# Changing an antibody Fv against 1,4-dihydroxy-2-naphthoyl-CoA hydrolase

The target is 1,4-dihydroxy-2-naphthoyl-CoA hydrolase from Cyanophyceae.

Target sequence: MNPTPLRDYQRTVHFADTDAAGVVYFANLLRFCHEAYEDALAQLGVDLRQFFSNSGLIVPITEAQIRFLKPLYCGDRLRVTIDPQRLDTSRFQLTYTLYNEGGDRVAIAQTQHMCLQLPHRQRVPIPDPLPAWLKSAPEEASDRED

Starting Fv, with VH and VL each numbered sequentially: VH: QVQLQESGPGLVAPSQSLSITCTVSGFSLTSYDVNWVRQPPGKGLEWLGMILTYGHTSYNSALKSRLSISKDNSKSQVFLKMNSLHTDDTARYYCARSYRLALDYWGQGTTVTVSS VL: DIVLTQSPASLSASVGETVTITCRASGNVIFVLAWYQQKQGKSPQLLVYYANRLYDGVPSRFSGSGSGTQYSLKINSLQPDDFGSYYCQHDLERMTFGGGTKLEIK

Backbone model:
Amino acid sequence: MNPTPLRDYQRTVHFADTDAAGVVYFANLLRFCHEAYEDALAQLGVDLRQFFSNSGLIVPITEAQIRFLKPLYCGDRLRVTIDPQRLDTSRFQLTYTLYNEGGDRVAIAQTQHMCLQLPHRQRVPIPDPLPAWLKSAPEEASDRED
Amino acid sequence: QVQLQESGPGLVAPSQSLSITCTVSGFSLTSYDVNWVRQPPGKGLEWLGMILTYGHTSYNSALKSRLSISKDNSKSQVFLKMNSLHTDDTARYYCARSYRLALDYWGQGTTVTVSS
Amino acid sequence: DIVLTQSPASLSASVGETVTITCRASGNVIFVLAWYQQKQGKSPQLLVYYANRLYDGVPSRFSGSGSGTQYSLKINSLQPDDFGSYYCQHDLERMTFGGGTKLEIK
């Protein structure tokens, strides 16, 4: 049985998110992705203060890519979807698609994450509850060959 | 099991409209976007458009003035309408499910011939 | 819209050989590229998504690679069942497909 899908992250673009050209400053699009990631973690029951406390288990982002497609303006509503994927025992990837209110894609982004144990930063398995979220993809739920 | 199945008219006259229904099972139209793709005989694949889970649509820019995609979530059906048909619109028409910016499940397709 | 150009348009190879099919994009598609196999008379089947991720159930002799504007599908140790047409696809603002590559097995 697949877990219940998480709700998409939604927010309104604020004045402070925009730059001198009147559109969302490009770096803020990655910040919106991270807000969506934080929202997904919270939906999974993760205590964000503890998760990001930098004491014991940490999950740094090791790389990010983003393609900008359309501008966003102050007052616009946006929706962020996340497609999670396990890469190996200690790494996972999040693919973000950002939509405006009309359903147009405004950006597509991808981040890779690595689970490490402090103080020596050795790689460790992806912690609960993340594995269940990473298995939510249809291919993992579908019995295509079995 | 995930399945998609197209149902269409087969033969249609030029200048008329085409209506095709895609019936899906094994997944919810509230959880997955659905795409329409066509393939003329002996030729490649052409994306026509898609309908998102929450109902917004996106279309091939060259065809958008003639296309309309809609769905009925409760009946698990997606509908394609194309107006002002030409003989060039003769093709096999597929519906397919979005998966990671690709199409993981395809229907078997339905052939539409535009001829007088 | 981004145009995908596949090469070669056709090729012949023997069982057991390794082949590479290429897909060149007219603009950067970053990681958003997929590959499909279509056997004559059948629907396309997904092989690779996100440029290099193998779809579940696809044999490991298939692999995708590339970045930016240049991508490849490699098939190691060709089997009789591998003949057919292969398409690349991207999906940024709107989805498009490459023109296809026909693979014939000797």

Every structure and every effect on binding described here is computed, not measured.

## 1. VL Phe31 and Tyr49

Swapping in isoleucine in place of VL Phe31 and lysine in place of VL Tyr49 leaves a far weaker predicted binder. In the starting design, Phe31 lies against target Gln65, Thr95, Ile108, Ala109 and Gln110, while the framework residue Tyr49 hydrogen-bonds to target Gln85 and Glu139. The mutant cannot be placed reliably, so the loss cannot be traced to either missing ring.

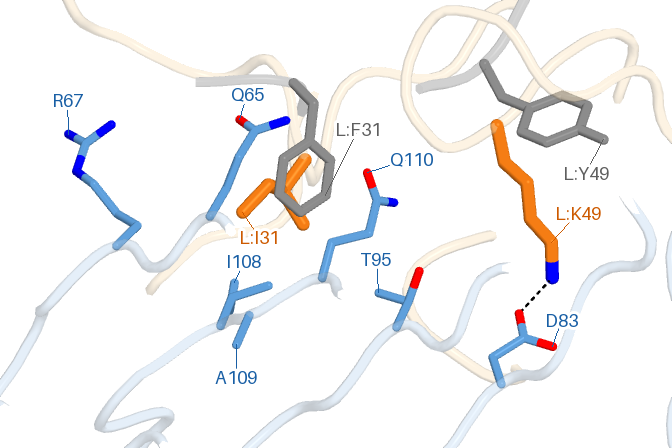
Isoleucine in place of VL Phe31 and lysine in place of VL Tyr49 near target Gln65, Asp83, Thr95 and Ile108, with old side chains gray, new ones orange and target residues blue. Dashes in these pictures mark polar contacts in a single prediction; a bond that most other predictions lack is treated as absent in the text.

## 2. VL Leu33

All told, the mutant with phenylalanine in place of VL Leu33 is predicted to bind more strongly, and it becomes the best design so far. Neither side chain at this CDR-L1 position touches the target steadily. Elsewhere, VH Tyr99 stops leaning on target Glu139, and VL Tyr50 loses its hydrogen bond to target Asp83. These contacts do not explain the gain, though the larger ring may support the loop from behind.

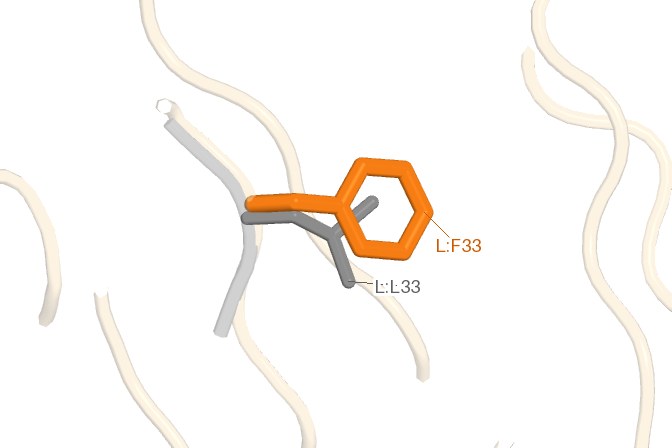
Phenylalanine in place of VL Leu33, with no target residue near enough to draw.

## 3. VL Arg53

With threonine in place of VL Arg53, predicted binding stays about flat, and the change is not kept. The CDR-L2 arginine hydrogen-bonds to target Gln93, whereas the short threonine only grazes target Gln85. VL Tyr49 also loses its bond to Gln85, so neither hydrogen bond seems essential here.

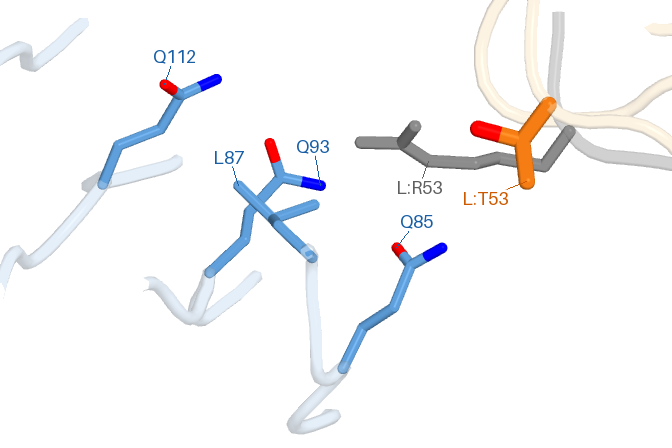
Threonine in place of VL Arg53, near target Gln85, Leu87 and Gln93.

## 4. VH Gly26 and VL Asp91

Tyrosine in place of VH Gly26, with proline in place of VL Asp91, sharply decreases predicted affinity, and both are dropped. Position 26 in CDR-H1 only skims the target's C-terminal tail before and after. In CDR-L3, Asp91 forms a salt bridge with target Arg105, while proline makes no lasting contact.

VL Leu92 loses its backbone bond to Arg105, and VL Glu93 its salt bridge to target Lys70. New contacts from VL Tyr50 to target Asp83 and from Leu92 to target Leu69 do not compensate. Proline, uncharged and rigid, is the likelier cause, although it is not tested alone.

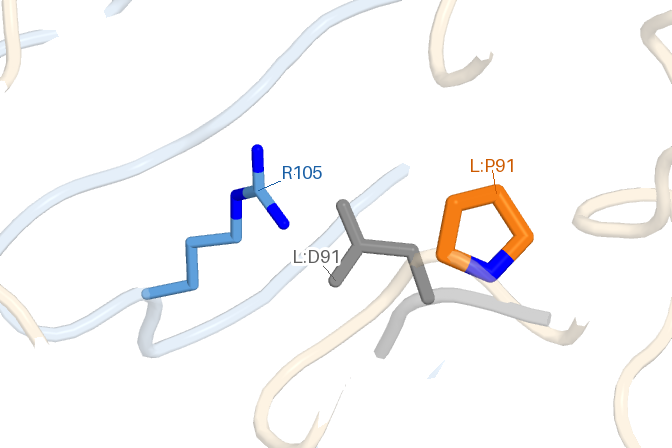
Proline in place of VL Asp91, beside target Arg105.

## 5. VL Leu92

What arginine in place of VL Leu92 does to predicted binding is reduce it greatly, so leucine stays. This CDR-L3 residue rests against target Arg67 and hydrogen-bonds through its backbone to target Arg105. The mutant has no dependable binding position. A positive charge beside these arginines is plausibly repelled, whereas leucine can lie along the nonpolar stem of Arg67.

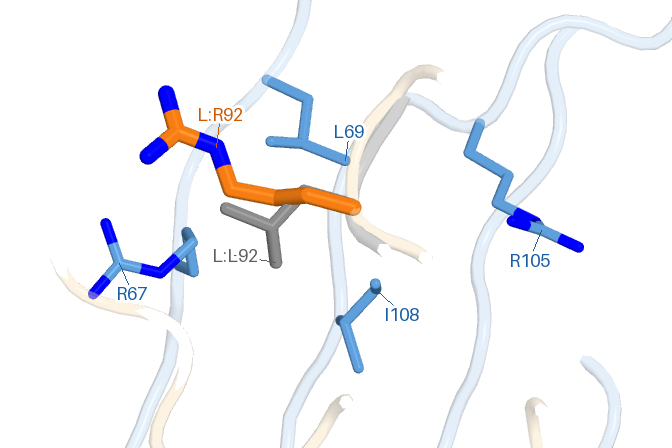
Arginine in place of VL Leu92, near target Arg67, Leu69, Arg105 and Ile108.

## 6. VH Arg100 and VL Ile30

Leucine in place of VH Arg100, with tyrosine in place of VL Ile30, presumably makes the Fv far inferior in binding to the best design so far, which stands. Arg100 in CDR-H3 lies against target Asp83 and Gln85, forming a salt bridge to Asp83 and a hydrogen bond to the target's Pro84 backbone. Ile30 in CDR-L1 lightly brushes target Gln65, Arg67 and Ile108. The mutant's placement is uncertain. Leucine cannot supply arginine's polar bonds, but the bulky tyrosine may also contribute.

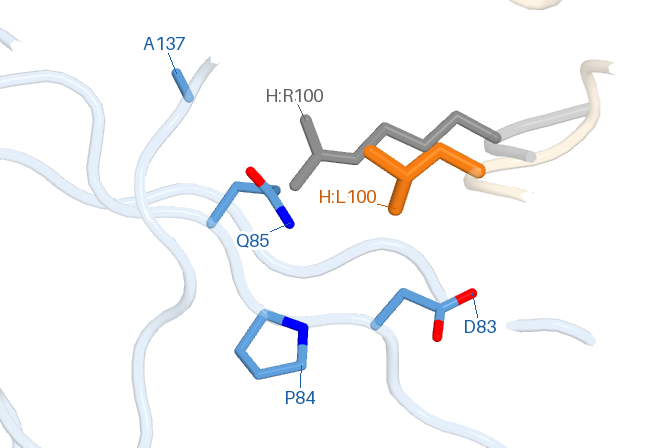
Leucine in place of VH Arg100, near target Asp83, Pro84 and Gln85.

## 7. VH Leu52 and VL Arg53

Swapping in aspartate in place of VH Leu52 and lysine in place of VL Arg53 leaves a roughly equal predicted binder, and the pair is not adopted. In CDR-H2, leucine's contact with target Tyr99 gives way to a salt bridge with target Arg79. Lysine loses the bond to target Gln93 and sits loosely near it. VL Tyr50 gains a bond to target Asp83, and VL Leu92 reaches target Leu69. The gains and losses may simply cancel.

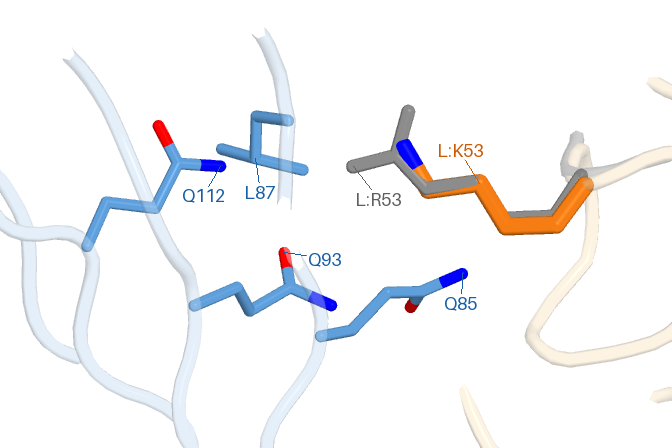
Lysine in place of VL Arg53, near target Gln85, Leu87 and Gln93.

## 8. VL Tyr49 and Tyr50

All told, the mutant with phenylalanine in place of VL Tyr49 and leucine in place of VL Tyr50 is predicted to bind far more weakly, and it is discarded. Tyr49 hydrogen-bonds to target Gln85, and Tyr50 in CDR-L2 both covers and hydrogen-bonds to target Thr95. Both hydroxyls are now gone, and no trustworthy complex emerges. Since mutant 3 tolerates losing the Gln85 bond, Tyr50 may be the greater loss.

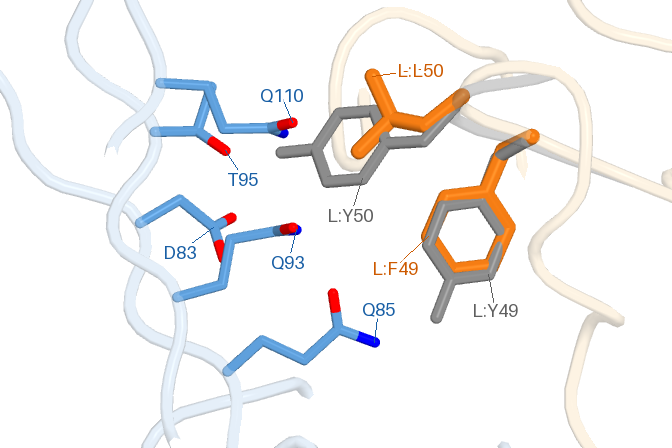
Phenylalanine in place of VL Tyr49 and leucine in place of VL Tyr50, laid onto the earlier design's pose near target Asp83, Gln85 and Thr95.

## 9. VH Asp33 and Tyr105

With glycine in place of VH Asp33 and histidine in place of VH Tyr105, predicted binding goes down, and neither is kept. Asp33 in CDR-H1 only grazes target Tyr99, and glycine loses that touch. Position 105 in CDR-H3 has no steady contact either way, while VL Tyr50 regains its bond to target Asp83. The contacts leave the decline unexplained, though glycine might loosen its loop.

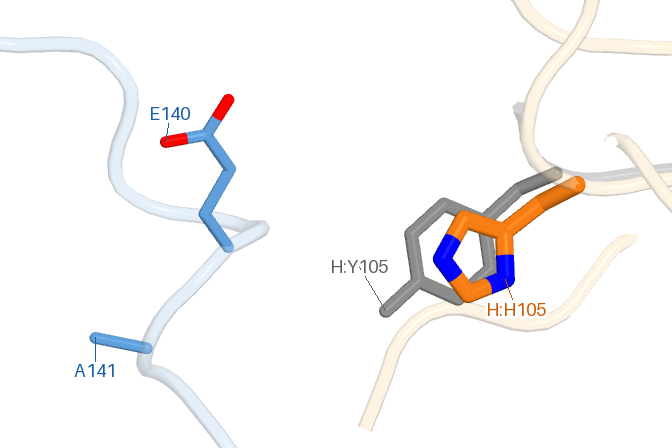
Histidine in place of VH Tyr105, near target Glu140 and Ala141.

## 10. VH Tyr54 and Tyr105

Leucine in place of VH Tyr54, with glutamine in place of VH Tyr105, hardly alters predicted affinity, so the best design so far stands. Tyr54 in CDR-H2 hydrogen-bonds to target Asp8 and leans on target Arg79. Leucine keeps only the Arg79 contact, suggesting that the hydroxyl is dispensable. Position 105 still makes no lasting contact.

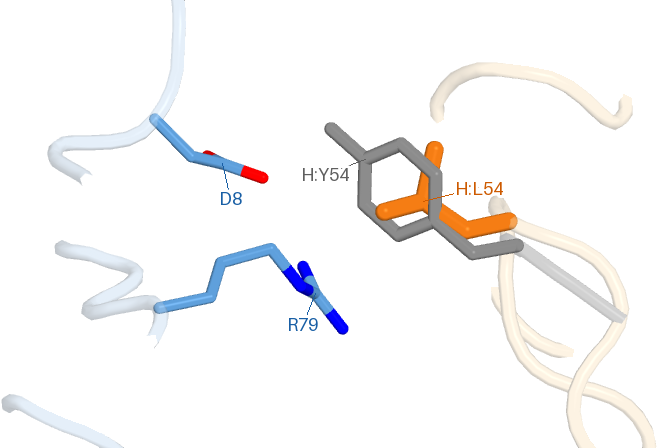
Leucine in place of VH Tyr54, near target Asp8 and Arg79.

## 11. VH Tyr54 and VL Arg53

What phenylalanine in place of VH Tyr54 and lysine in place of VL Arg53 do to predicted binding is improve it, and both enter the best design so far. Phenylalanine gives up the bond to target Asp8 but lies against both target Arg79 and Tyr99, surfaces that suit a flat nonpolar ring. Lysine trades the bond to target Gln93 for a faint touch on target Leu87. Phenylalanine is the likelier contributor, since mutant 7 carries the same lysine without a gain, but neither change is isolated.

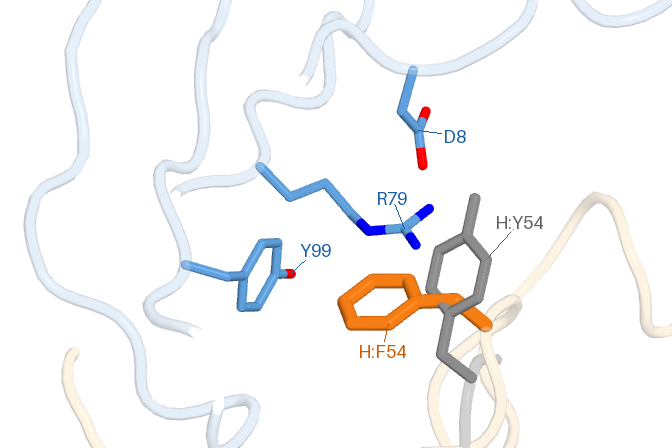
Phenylalanine in place of VH Tyr54, near target Asp8, Arg79 and Tyr99.

## 12. VL Phe31

Tyrosine in place of VL Phe31 presumably makes binding inferior to that of the best design so far, and phenylalanine stays. Phe31 in CDR-L1 nestles among target Gln65, Thr95, Ile108 and Gln110, of which tyrosine retains only Gln65. VL Val32 loses target Ile108, which VH Leu101 now contacts, and VL Asp91 loses its backbone bond to target Arg105. The added hydroxyl apparently fits poorly and displaces the ring.

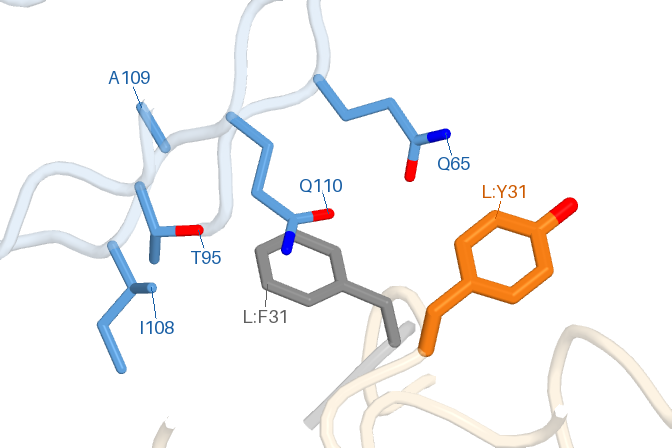
Tyrosine in place of VL Phe31, near target Gln65, Thr95, Ile108 and Gln110.

## 13. VH Leu52 and VL Asn28

Swapping in tryptophan in place of VH Leu52 and glutamate in place of VL Asn28 leaves a far weaker predicted binder, which is set aside. Tryptophan keeps leucine's contact with target Tyr99 and adds a hydrogen bond to it. In CDR-L1, glutamate keeps asparagine's backbone bond to target Arg67. Nothing in these contacts accounts for the drop, so an added hydrogen bond is no guarantee of improvement.

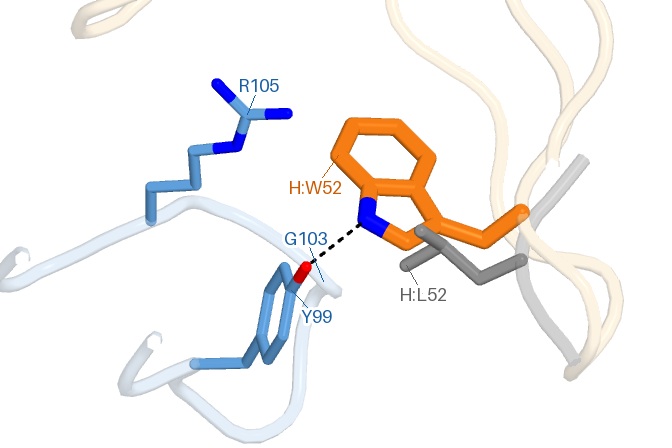
Tryptophan in place of VH Leu52, near target Tyr99, Gly103 and Arg105.

## 14. VH Phe54 and VL Phe31

All told, the mutant with methionine in place of VH Phe54 and isoleucine in place of VL Phe31 is predicted to bind far more weakly, and both rings stay. Methionine loses target Tyr99 and scarcely reaches target Arg79. Isoleucine keeps target Gln65, Ile108 and Gln110 and adds Ala109, but loses Thr95.

VL Ile30 also slips off target Arg67. New contacts from VH Leu52 to target Gly103, VL Tyr49 to target Gln85 and VL Tyr50 to target Asp83 do not make up the difference. Either change could be responsible, though both mutants with Ile31 fare very poorly.

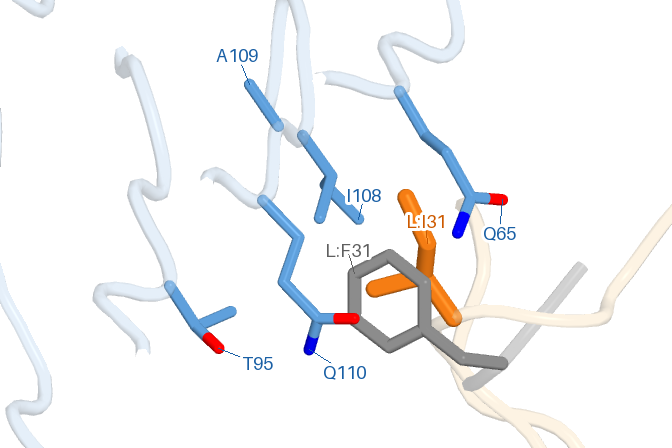
Isoleucine in place of VL Phe31, near target Gln65, Thr95, Ile108, Ala109 and Gln110.

## 15. VH Arg100 and VL Asp91

With lysine in place of VH Arg100 and tryptophan in place of VL Asp91, predicted binding goes down, and neither is retained. Lysine preserves the salt bridge to target Asp83 but loses arginine's close packing and its hydrogen bonds to target Pro84 and Ser136. Tryptophan lies against target Arg105 and keeps the backbone bond, but not the salt bridge. VL Tyr50 bonds to Asp83 again. Each replacement does only part of the original's job, so either may cost affinity.

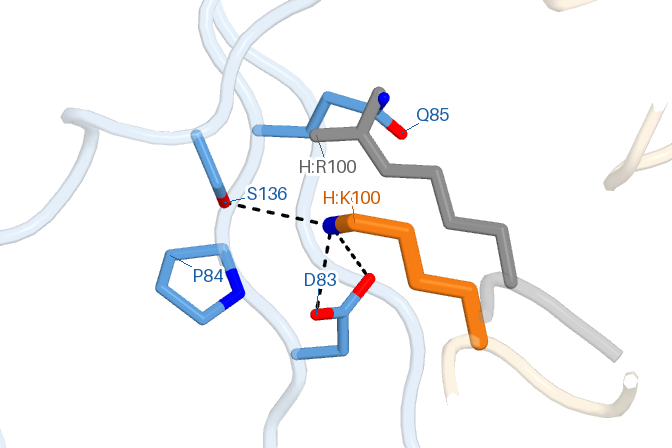
Lysine in place of VH Arg100, near target Asp83, Pro84, Gln85 and Ser136.

## 16. VH Tyr99 and Leu101

Phenylalanine in place of VH Tyr99, with lysine in place of VH Leu101, increases predicted affinity, and both CDR-H3 changes join the best design so far. Position 99 has no steady contact before or after. Leu101 only brushes target Thr95, Thr97, Arg105 and Ile108, whereas the longer lysine hydrogen-bonds to Thr97. That bond may outweigh the like charge of nearby Arg105, although an indirect benefit from phenylalanine remains possible.

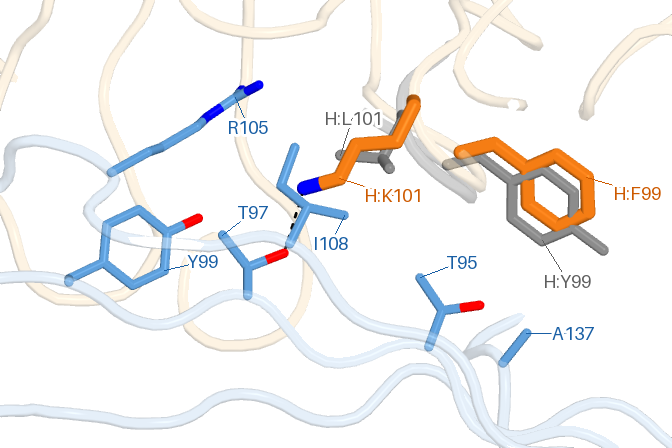
Phenylalanine in place of VH Tyr99 and lysine in place of VH Leu101, near target Thr95, Thr97, Arg105 and Ile108.

## 17. VL Glu93

What glutamine in place of VL Glu93 does to predicted binding is essentially nothing, and glutamate stays. This CDR-L3 residue is only loosely in touch with target Lys70 and Arg105, and glutamine still skims Arg105. The negative charge seems to matter little here.

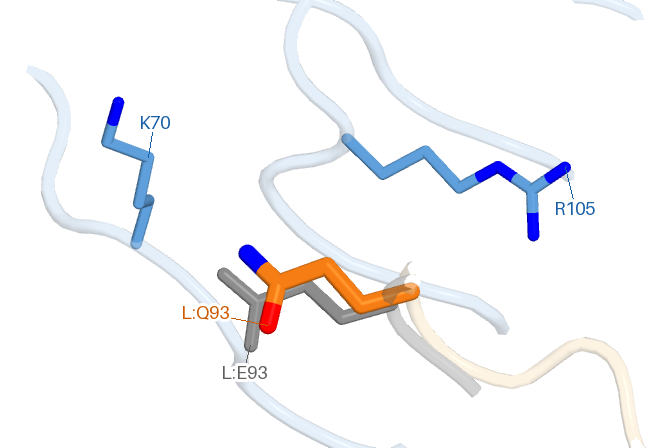
Glutamine in place of VL Glu93, near target Lys70 and Arg105.

## The final design and what the target wants

The best design overall is mutant 16, which carries VH Phe54, Phe99 and Lys101 with VL Phe33 and Lys53. It is predicted to bind far better than the starting Fv, and its interface is modelled with confidence.

Final sequence: VH: QVQLQESGPGLVAPSQSLSITCTVSGFSLTSYDVNWVRQPPGKGLEWLGMILTFGHTSYNSALKSRLSISKDNSKSQVFLKMNSLHTDDTARYYCARSFRKALDYWGQGTTVTVSS VL: DIVLTQSPASLSASVGETVTITCRASGNVIFVFAWYQQKQGKSPQLLVYYANKLYDGVPSRFSGSGSGTQYSLKINSLQPDDFGSYYCQHDLERMTFGGGTKLEIK

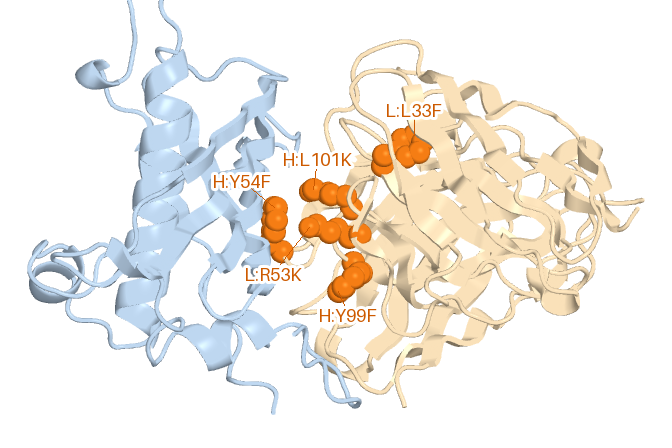
The whole final complex, with the target pale blue, the Fv pale orange and side chains that differ from the start as orange spheres.

The predictions favor nonpolar side chains lying across the target's strands. VL Phe31 covers target Gln65, Thr95, Ile108 and Gln110, with VL Ile30 and Val32 also against Ile108. VL Leu92 rests on target Arg67 and Leu69, and VH Phe54 on target Arg79 and Tyr99. Phenylalanine at VL 33 appears to help indirectly.

Around this packing, they favor well-matched polar groups: arginine at VH 100 for target Asp83 and the Pro84 backbone, aspartate at VL 91 for target Arg105, tyrosine at VL 50 for target Thr95, and probably lysine at VH 101 for target Thr97. Most of these preferences rest on paired changes, so they are less certain. VL Asn28 and VH His56 add hydrogen bonds to target Arg67 and the Glu101 backbone, while VL 53 and VL 93 appear tolerant.

The predictions most clearly disfavor a positive charge at VL 92 and an added hydroxyl at VL 31. They also argue against isoleucine at VL 31, replacing VH Arg100 or VL Asp91, and removing VL Tyr49 and Tyr50 together.